Side-chain replacements in a minibinder against a bacterial hydrogenase maturation protease

The starting design was an 86-residue minibinder that laid its first and fourth helices against a mostly helical surface of a bacterial hydrogenase maturation protease. All structures and effects on binding described here were computed, not measured, and are at best reasonable guesses.

Target sequence: MNTIVIGIGNPVLKDDSVGIKVARQFEGRVDTEIVMATDFKVLDKILGYERALIVDGVRLGNEPGTLLELDADDLFFSATFSGTHNLSLPTTLKIGYDLFGGEMPREIRIIAIEVADTTTFDRECTPAVAAAIPQAVEKVKRFLAGQSNSIEQRHPAGRGERP

Starting design: SHMAYKRRLIRNAKGFLEKEFGANRPLYDELAEALDAYLGGASPEELAAAMAAVLEKHGLADDEEAVLIVTFLTQILIYFIDIRGQ

A model of the two together, with the target as the first chain:
């Protein structure tokens, strides 16, 4: 079935626009949506999709521009309400699975980008966060490519290069 | 139908709340009563107020995790039942 790409953030708060900037590069190529405020509305966008990829800025204590790739299991083990701007996403998805069951995507991937400044009114990210955008875009492309070649998901690189 | 959809979501919400709070039966029972009142015609505002009042009664108004869970469940129910009309 379908894949959706979600960009989460605020387009006028500097690094808080990073998820939006990444997701928008896929508009017109796959279903793409922007979620700007409350994470619970992400459920409205992902219900009925088989796969969902969410791009969001985070504050997990890594260097700004660091990329993390998380799946649903990683989200469900994240029980803390750390100082990250998007504390509600794990809770929203947990509730979503209980309320909607099989209507939830079978695969959810989070590309998290460590941010530096989310309080300055600016449409542009800091240099370190902006520099991460091409790498985040490549991770989205790899996720989308995996959908179109399910046989390749069985470690094709390991076949000829595995000891 | 809309009422069948509402009934299903409220049933699933009770299951979620039982998993989260079922070890505290008085708390769970009162949260479930608020959901039953909503199913029976209470307004979205009445549901939100009832859920918050239950948390306060049980000393959980300052428990960040409990407040987040209950608030988000309530907002999700109101959105999908009364705003989306599903």
């Amino acid at each position: 079935m379908n894949t959706i790409v979600i960009g989460i953030g605020n387009p006028v708060l500097k690094d808080d626009s990073v998820g939006i900037k990444v997701a928008r590069q896929f508009e017109g190529r796959v279903d793409t949506e922007i979620v700007m405020a409350t994470d619970f509305k992400v459920l409205d966008k992902i219900l009925g999709y088989e796969r969902a990829l969410i791009v969001d800025g985070v504050r997990l204590g890594n260097e700004p521009g660091t990329l993390l790739e998380l799946d649903a299991d990683d989200l469900f083990f994240s029980a803390t309400f750390s100082g990250t701007h998007n504390l509600s996403l794990p809770t929203t998805l947990k509730i979503g699975y209980d309320l909607f069951g099989g209507e939830m995507p079978r695969e959810i991937r989070i590309i998290a980008i460590e941010v530096a400044d989310t309080t300055t009114f600016d449409r542009e990210c800091t240099p370190a966060v902006a520099a991460a955008i091409p790498q985040a875009v490549e991770k989205v492309k790899r996720f989308l490519a995996g959908q179109s070649n399910s046989i390749e998901q069985r470690h094709p690189a390991g076949r000829g290069e595995r000891p | 139908s809309h009422m069948a959809y509402k009934r299903r979501l409220i049933r699933n919400a009770k299951g979620f709340l039982e998993k989260e709070f079922g070890a505290n039966r008085p708390l769970y029972d009162e949260l479930a009563e608020a959901l039953d009142a909503y199913l029976g015609g209470a307004s979205p505002e009445e549901l939100a107020a009832a859920m918050a009042a239950v948390l306060e009664k049980h000393g959980l108004a300052d428990d960040e995790e409990a407040v987040l869970i209950v608030t988000f469940l309530t907002q999700i129910l109101i959105y999908f039942i009364d705003i989306r009309g599903q």

On binder helix 4, L73, I76 and F80 covered a hydrophobic patch formed by target F40, L43, L47, I95, L99 and F100. Binder L68 and F72 lay against target T91 and S88, while binder Y79 and R84 engaged target D44. On binder helix 1, L9, N12 and F16 rested along the target helix bearing K94 to F100, and binder K19 and E20 formed salt bridges to target D98 and K94. Each trial altered the binder and was compared with its parent, the best design at that point.

In trial 1, the L68T replacement was predicted to boost affinity for the target greatly. Leucine and threonine both touched target T91 from helix 4, and binder Q75 lost its contact with target F40. A smaller, more polar residue may suit a threonine neighbour, but the contacts did not explain so large a gain. L68T was carried forward.

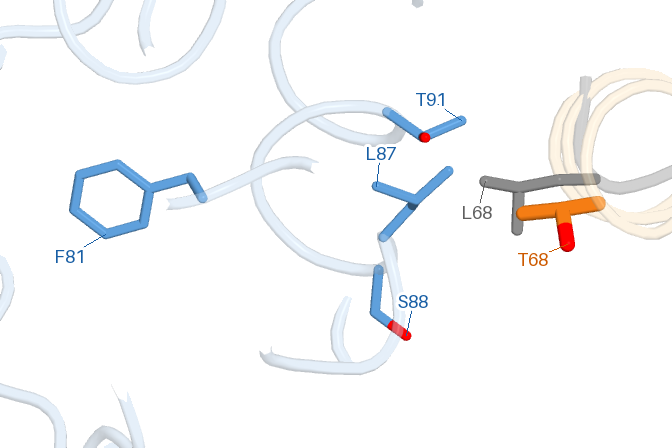
L68T, with the old side chain in gray, the new one in orange and target F81, L87, S88 and T91 in blue. The close-ups each come from a single predicted structure, whose polar contacts are dashed; the description keeps to bonds found in a majority of the models.

With I76T introduced in trial 2, the modelled affinity fell sharply, and the parent was kept. The isoleucine had sat among target F40, L43, I95, L99 and F100, whereas the variant could not be placed reliably on the target. This particular parent may have depended on that central hydrophobic packing.

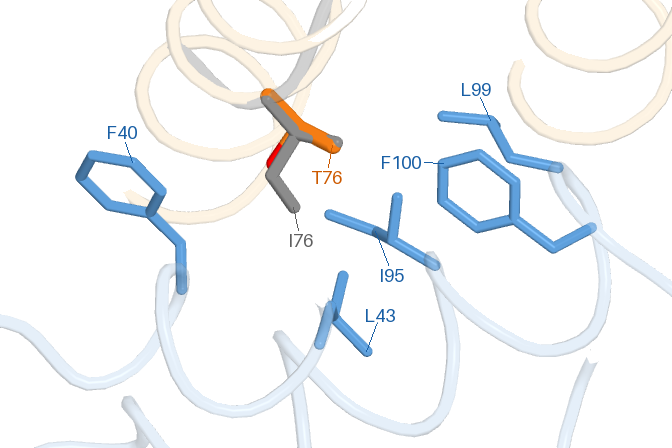
I76T, laid onto the parent's pose, with target F40, L43, I95, L99 and F100.

For R8K, in trial 3, much weaker binding was computed, and the replacement was dropped. In the parent, this helix 1 arginine formed a salt bridge with target E103, but lysine held no lasting contact. Positive charge alone seemed insufficient without the reach and broad guanidinium group of arginine.

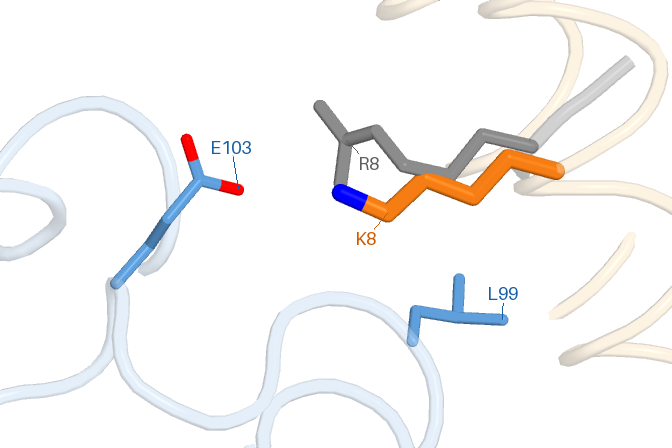
R8K beside target L99 and E103.

The F72T variant of trial 4 was expected to bind more avidly than the parent, and it became the new parent. Phenylalanine had lain against target S88 and T91. Threonine met target T91, T92 and I95, and binder Q75 regained target F40. The smaller side chain may have let helix 4 settle better against this partly polar surface.

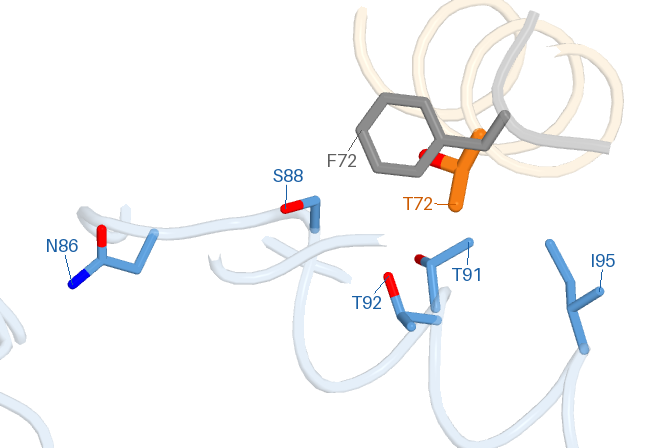
F72T with target N86, S88, T91, T92 and I95.

In trial 5, the N12I variant was predicted to bind far more weakly than the parent and was set aside. Isoleucine still touched target L99 but could not reproduce the asparagine's hydrogen bond to its backbone. Binder L9 also lost target F100, and binder L73 lost target L99, suggesting that a branched, nonpolar residue here disturbed the neighbouring packing.

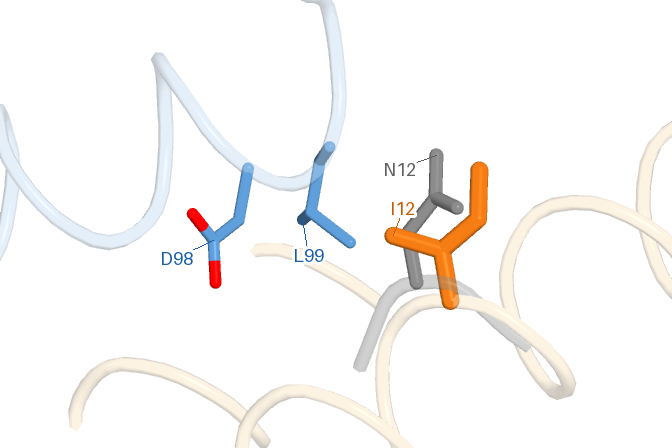
N12I beside target D98 and L99.

The L9Y replacement in trial 6 severely compromised predicted affinity and was not retained. Leucine had contacted both target L99 and F100 from helix 1, while tyrosine reached only the latter. Its rigid, hydroxyl-bearing ring probably fitted this hydrophobic spot less well.

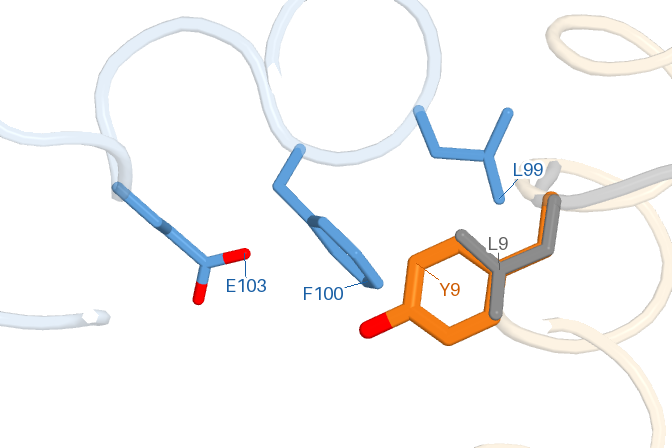
L9Y with target L99, F100 and E103.

With I69K+I76T introduced in trial 7, the computed affinity rose, and both helix 4 replacements were carried forward. Binder I69 had only grazed target T91 and I95, whereas lysine packed against target T91. Threonine at position 76 kept target F40, I95 and L99 but gave up L43 and F100, and binder L77 gained target L99. I76T had been strongly unfavorable in trial 2, so its effect apparently depended on its surroundings, which now included both F72T and I69K. The gain could not be assigned to either new replacement alone.

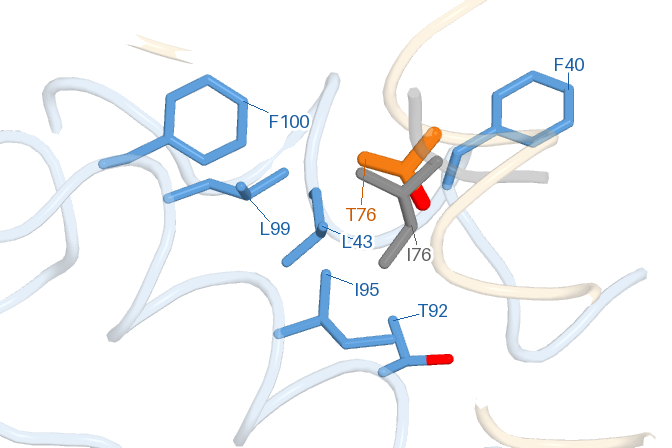
I76T in trial 7, with target F40, L43, T92, I95, L99 and F100.

Weaker binding was computed for T76L in trial 8, so threonine stayed. Leucine added target L43 and T92 to the existing contacts. Elsewhere, binder Y79 gained target K41 and binder R84 gained target D44, while binder Q75 lost target F40. The broader contact did not account for the decline, although leucine may have changed how the helix was seated.

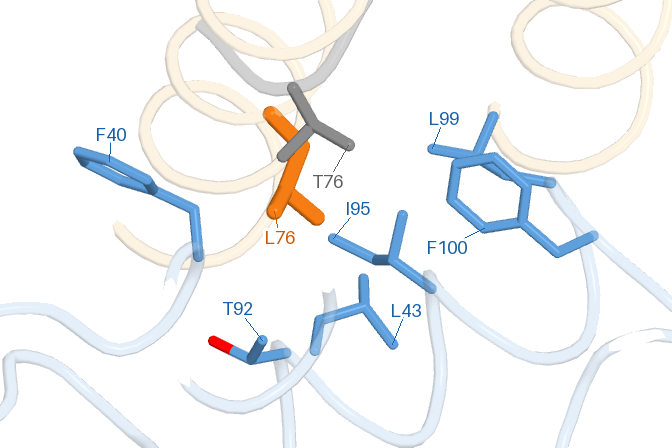
T76L among target F40, L43, T92, I95, L99 and F100.

The A13F variant of trial 9 was expected to bind much less avidly than the parent and was discarded. The helix 1 alanine had just brushed target L99, and with phenylalanine no dependable bound arrangement emerged. There was presumably too little room for an aromatic ring.

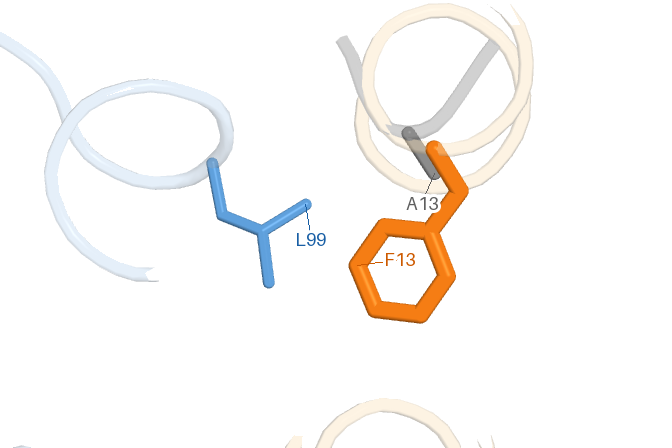
A13F beside target L99.

In trial 10, the Y5S+R84K variant was predicted to bind about as tightly as the parent, which was kept. Serine on helix 1 gave up the tyrosine's faint contact with target F100. On helix 4, lysine formed a salt bridge with target D44, which the arginine only skimmed in this parent. Either both changes mattered little or they offset each other.

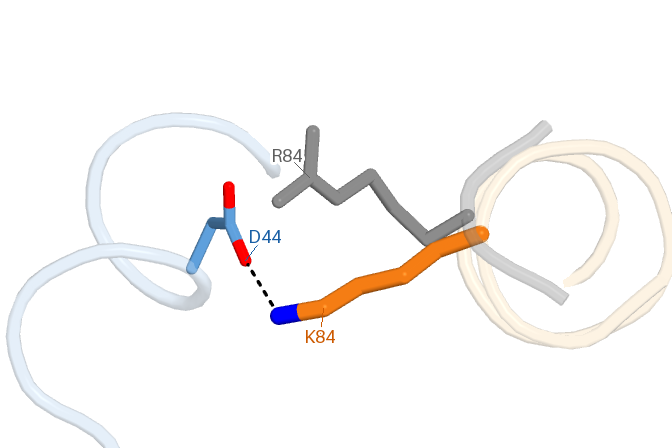
R84K beside target D44.

The N12S replacement in trial 11 left predicted affinity essentially intact but was not adopted. Serine remained against target L99 without the backbone hydrogen bond. That bond therefore seemed dispensable, and the earlier penalty for isoleucine more likely arose from its shape or nonpolar character.

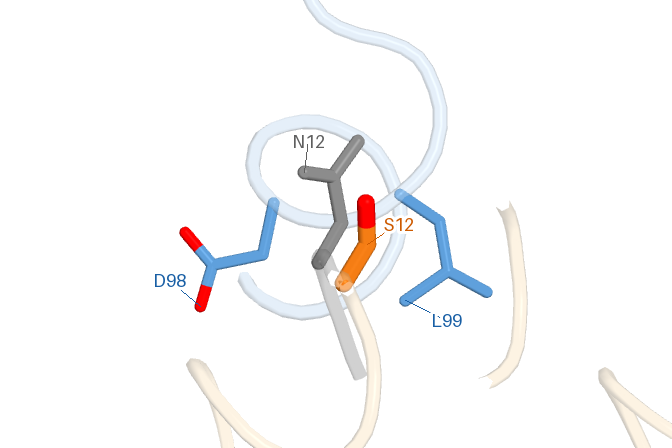
N12S with target D98 and L99.

With T72H+F80K introduced in trial 12, the modelled affinity fell steeply, and neither replacement was kept. Histidine exchanged the threonine's contact with target I95 for target D39 and S88 and a hydrogen bond to target T92. Binder F80 had covered target L43, D44, L47 and F100, whereas lysine paired with the aspartate and otherwise touched only target F100. Binder L77 also lost target L99. The new polar interactions probably failed to repay the lost hydrophobic packing, though the two replacements were not tested separately.

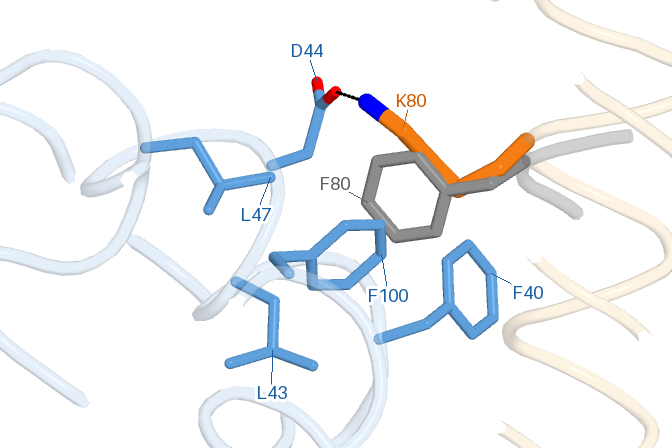
F80K with target F40, L43, D44, L47 and F100.

Essentially unaltered binding was computed for N12R+Q75R in trial 13, and the parent stood. Arginine at position 12 preserved the packing and backbone hydrogen bond with target L99 and also touched target D98. Arginine at position 75 stayed on target F40 and added a salt bridge to target D39. Such pairs may yield little where water competes for both charges.

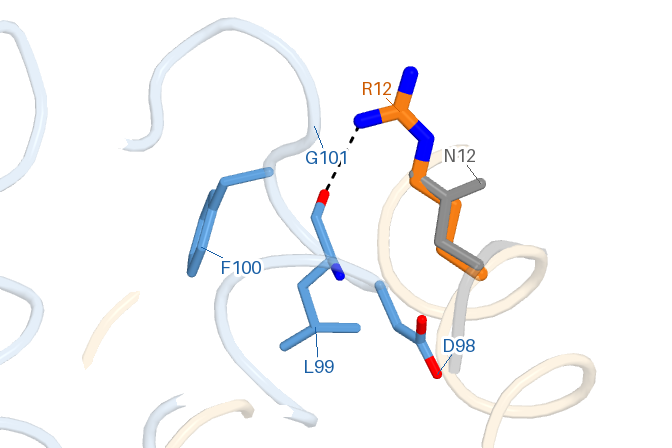
N12R with target D98, L99, F100 and G101.

The F16K variant of trial 14 was expected to bind far less avidly than the parent and was rejected. Like the phenylalanine, lysine reached target I95 and D98 from helix 1, and it added a salt bridge to the latter, while binder T68 lost target T91. A flexible, charged chain was probably a poor substitute for a ring covering the target's isoleucine.

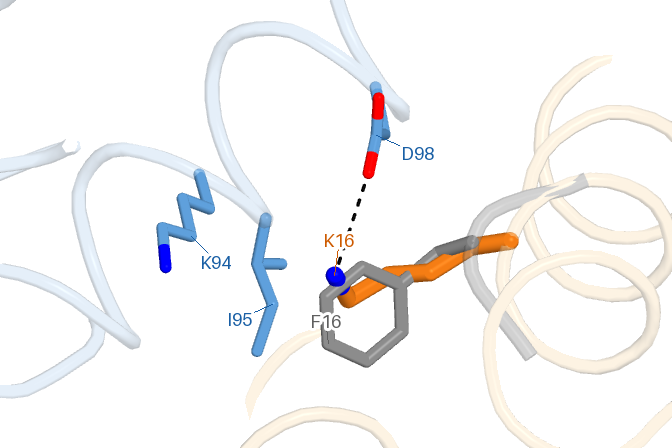
F16K with target K94, I95 and D98.

In trial 15, the K19R variant was predicted to bind about as tightly as the parent, so lysine remained. Both residues formed a salt bridge with target D98, suggesting that either cation served at this helix 1 position.

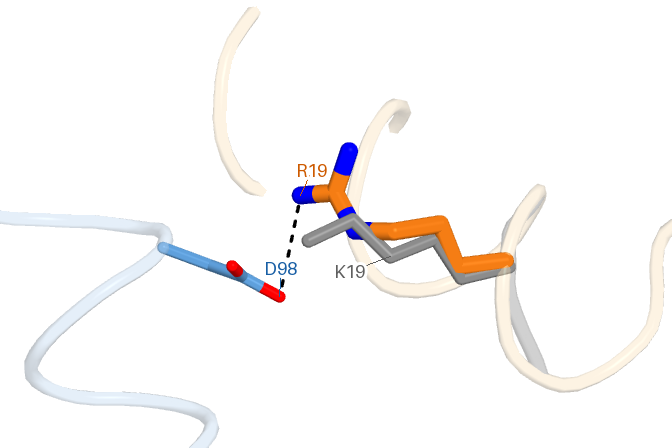
K19R beside target D98.

The L77F replacement in trial 16 compromised predicted affinity and was dropped. Leucine had rested on target L99 from helix 4, but phenylalanine made no persistent contact with the target. The larger ring may have been unable to occupy the same space.

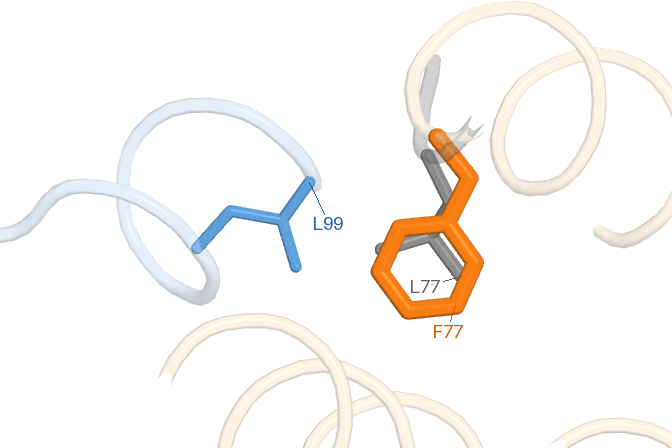
L77F beside target L99.

With E65N introduced in trial 17, the computed affinity held steady, and the parent was unchanged. The helix 4 glutamate had made only glancing contact with target S82 and L87, and asparagine grazed just the latter. This position appeared peripheral to the interface.

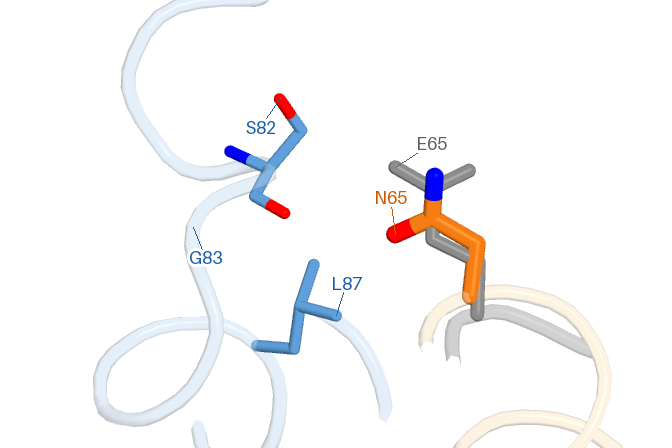
E65N with target S82, G83 and L87.

Much weaker binding was computed for K19Q+L77K in trial 18, and the pair was not retained. In the parent, binder K19 paired with target D98 and binder L77 lay on target L99, but the variant gave no trustworthy model of the complex. Removing the salt bridge, placing a charge beside the hydrophobic patch, or both could have been responsible.

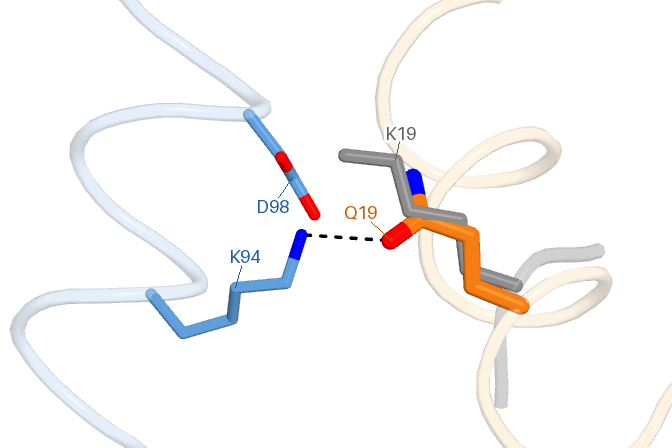
K19Q with target K94 and D98.

The best design overall was that of trial 7, which carried L68T+I69K+F72T+I76T. It was predicted to bind far better than the starting design, and its interface was modelled with confidence.

Final design: SHMAYKRRLIRNAKGFLEKEFGANRPLYDELAEALDAYLGGASPEELAAAMAAVLEKHGLADDEEAVTKVTTLTQTLIYFIDIRGQ

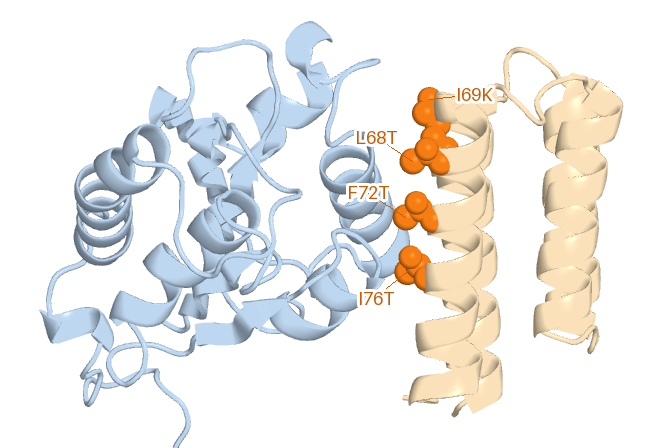
The final complex, with the target in pale blue, the binder in pale orange and the side chains that differ from the start as orange spheres.

Taken together, the predictions favored a binder that covered the target's hydrophobic patch with leucines at binder positions 9, 73 and 77 and phenylalanines at 16 and 80, with binder Q75 and Y79 resting on target F40. Around this core, they favored arginine at position 8 facing target E103, lysine or arginine at 19 facing target D98, and a polar residue at 12. Binder Y79 also hydrogen-bonded to target D44, although neither it nor binder L73 was varied. Near target T91 and I95, threonines at binder positions 68 and 72 were preferred to the original large hydrophobic residues, while threonine at 76 was favored only in the company of binder K69 and T72.

The predictions disfavored aromatic rings at binder positions 9, 13 and 77, isoleucine at 12, leucine at 76, and lysine at 8 or 16. Lysine at 77 or 80 was also suspect, though each was tried only in a pair. No variant that added a salt bridge improved predicted binding, so well-fitted packing appeared to matter more than additional charge pairs.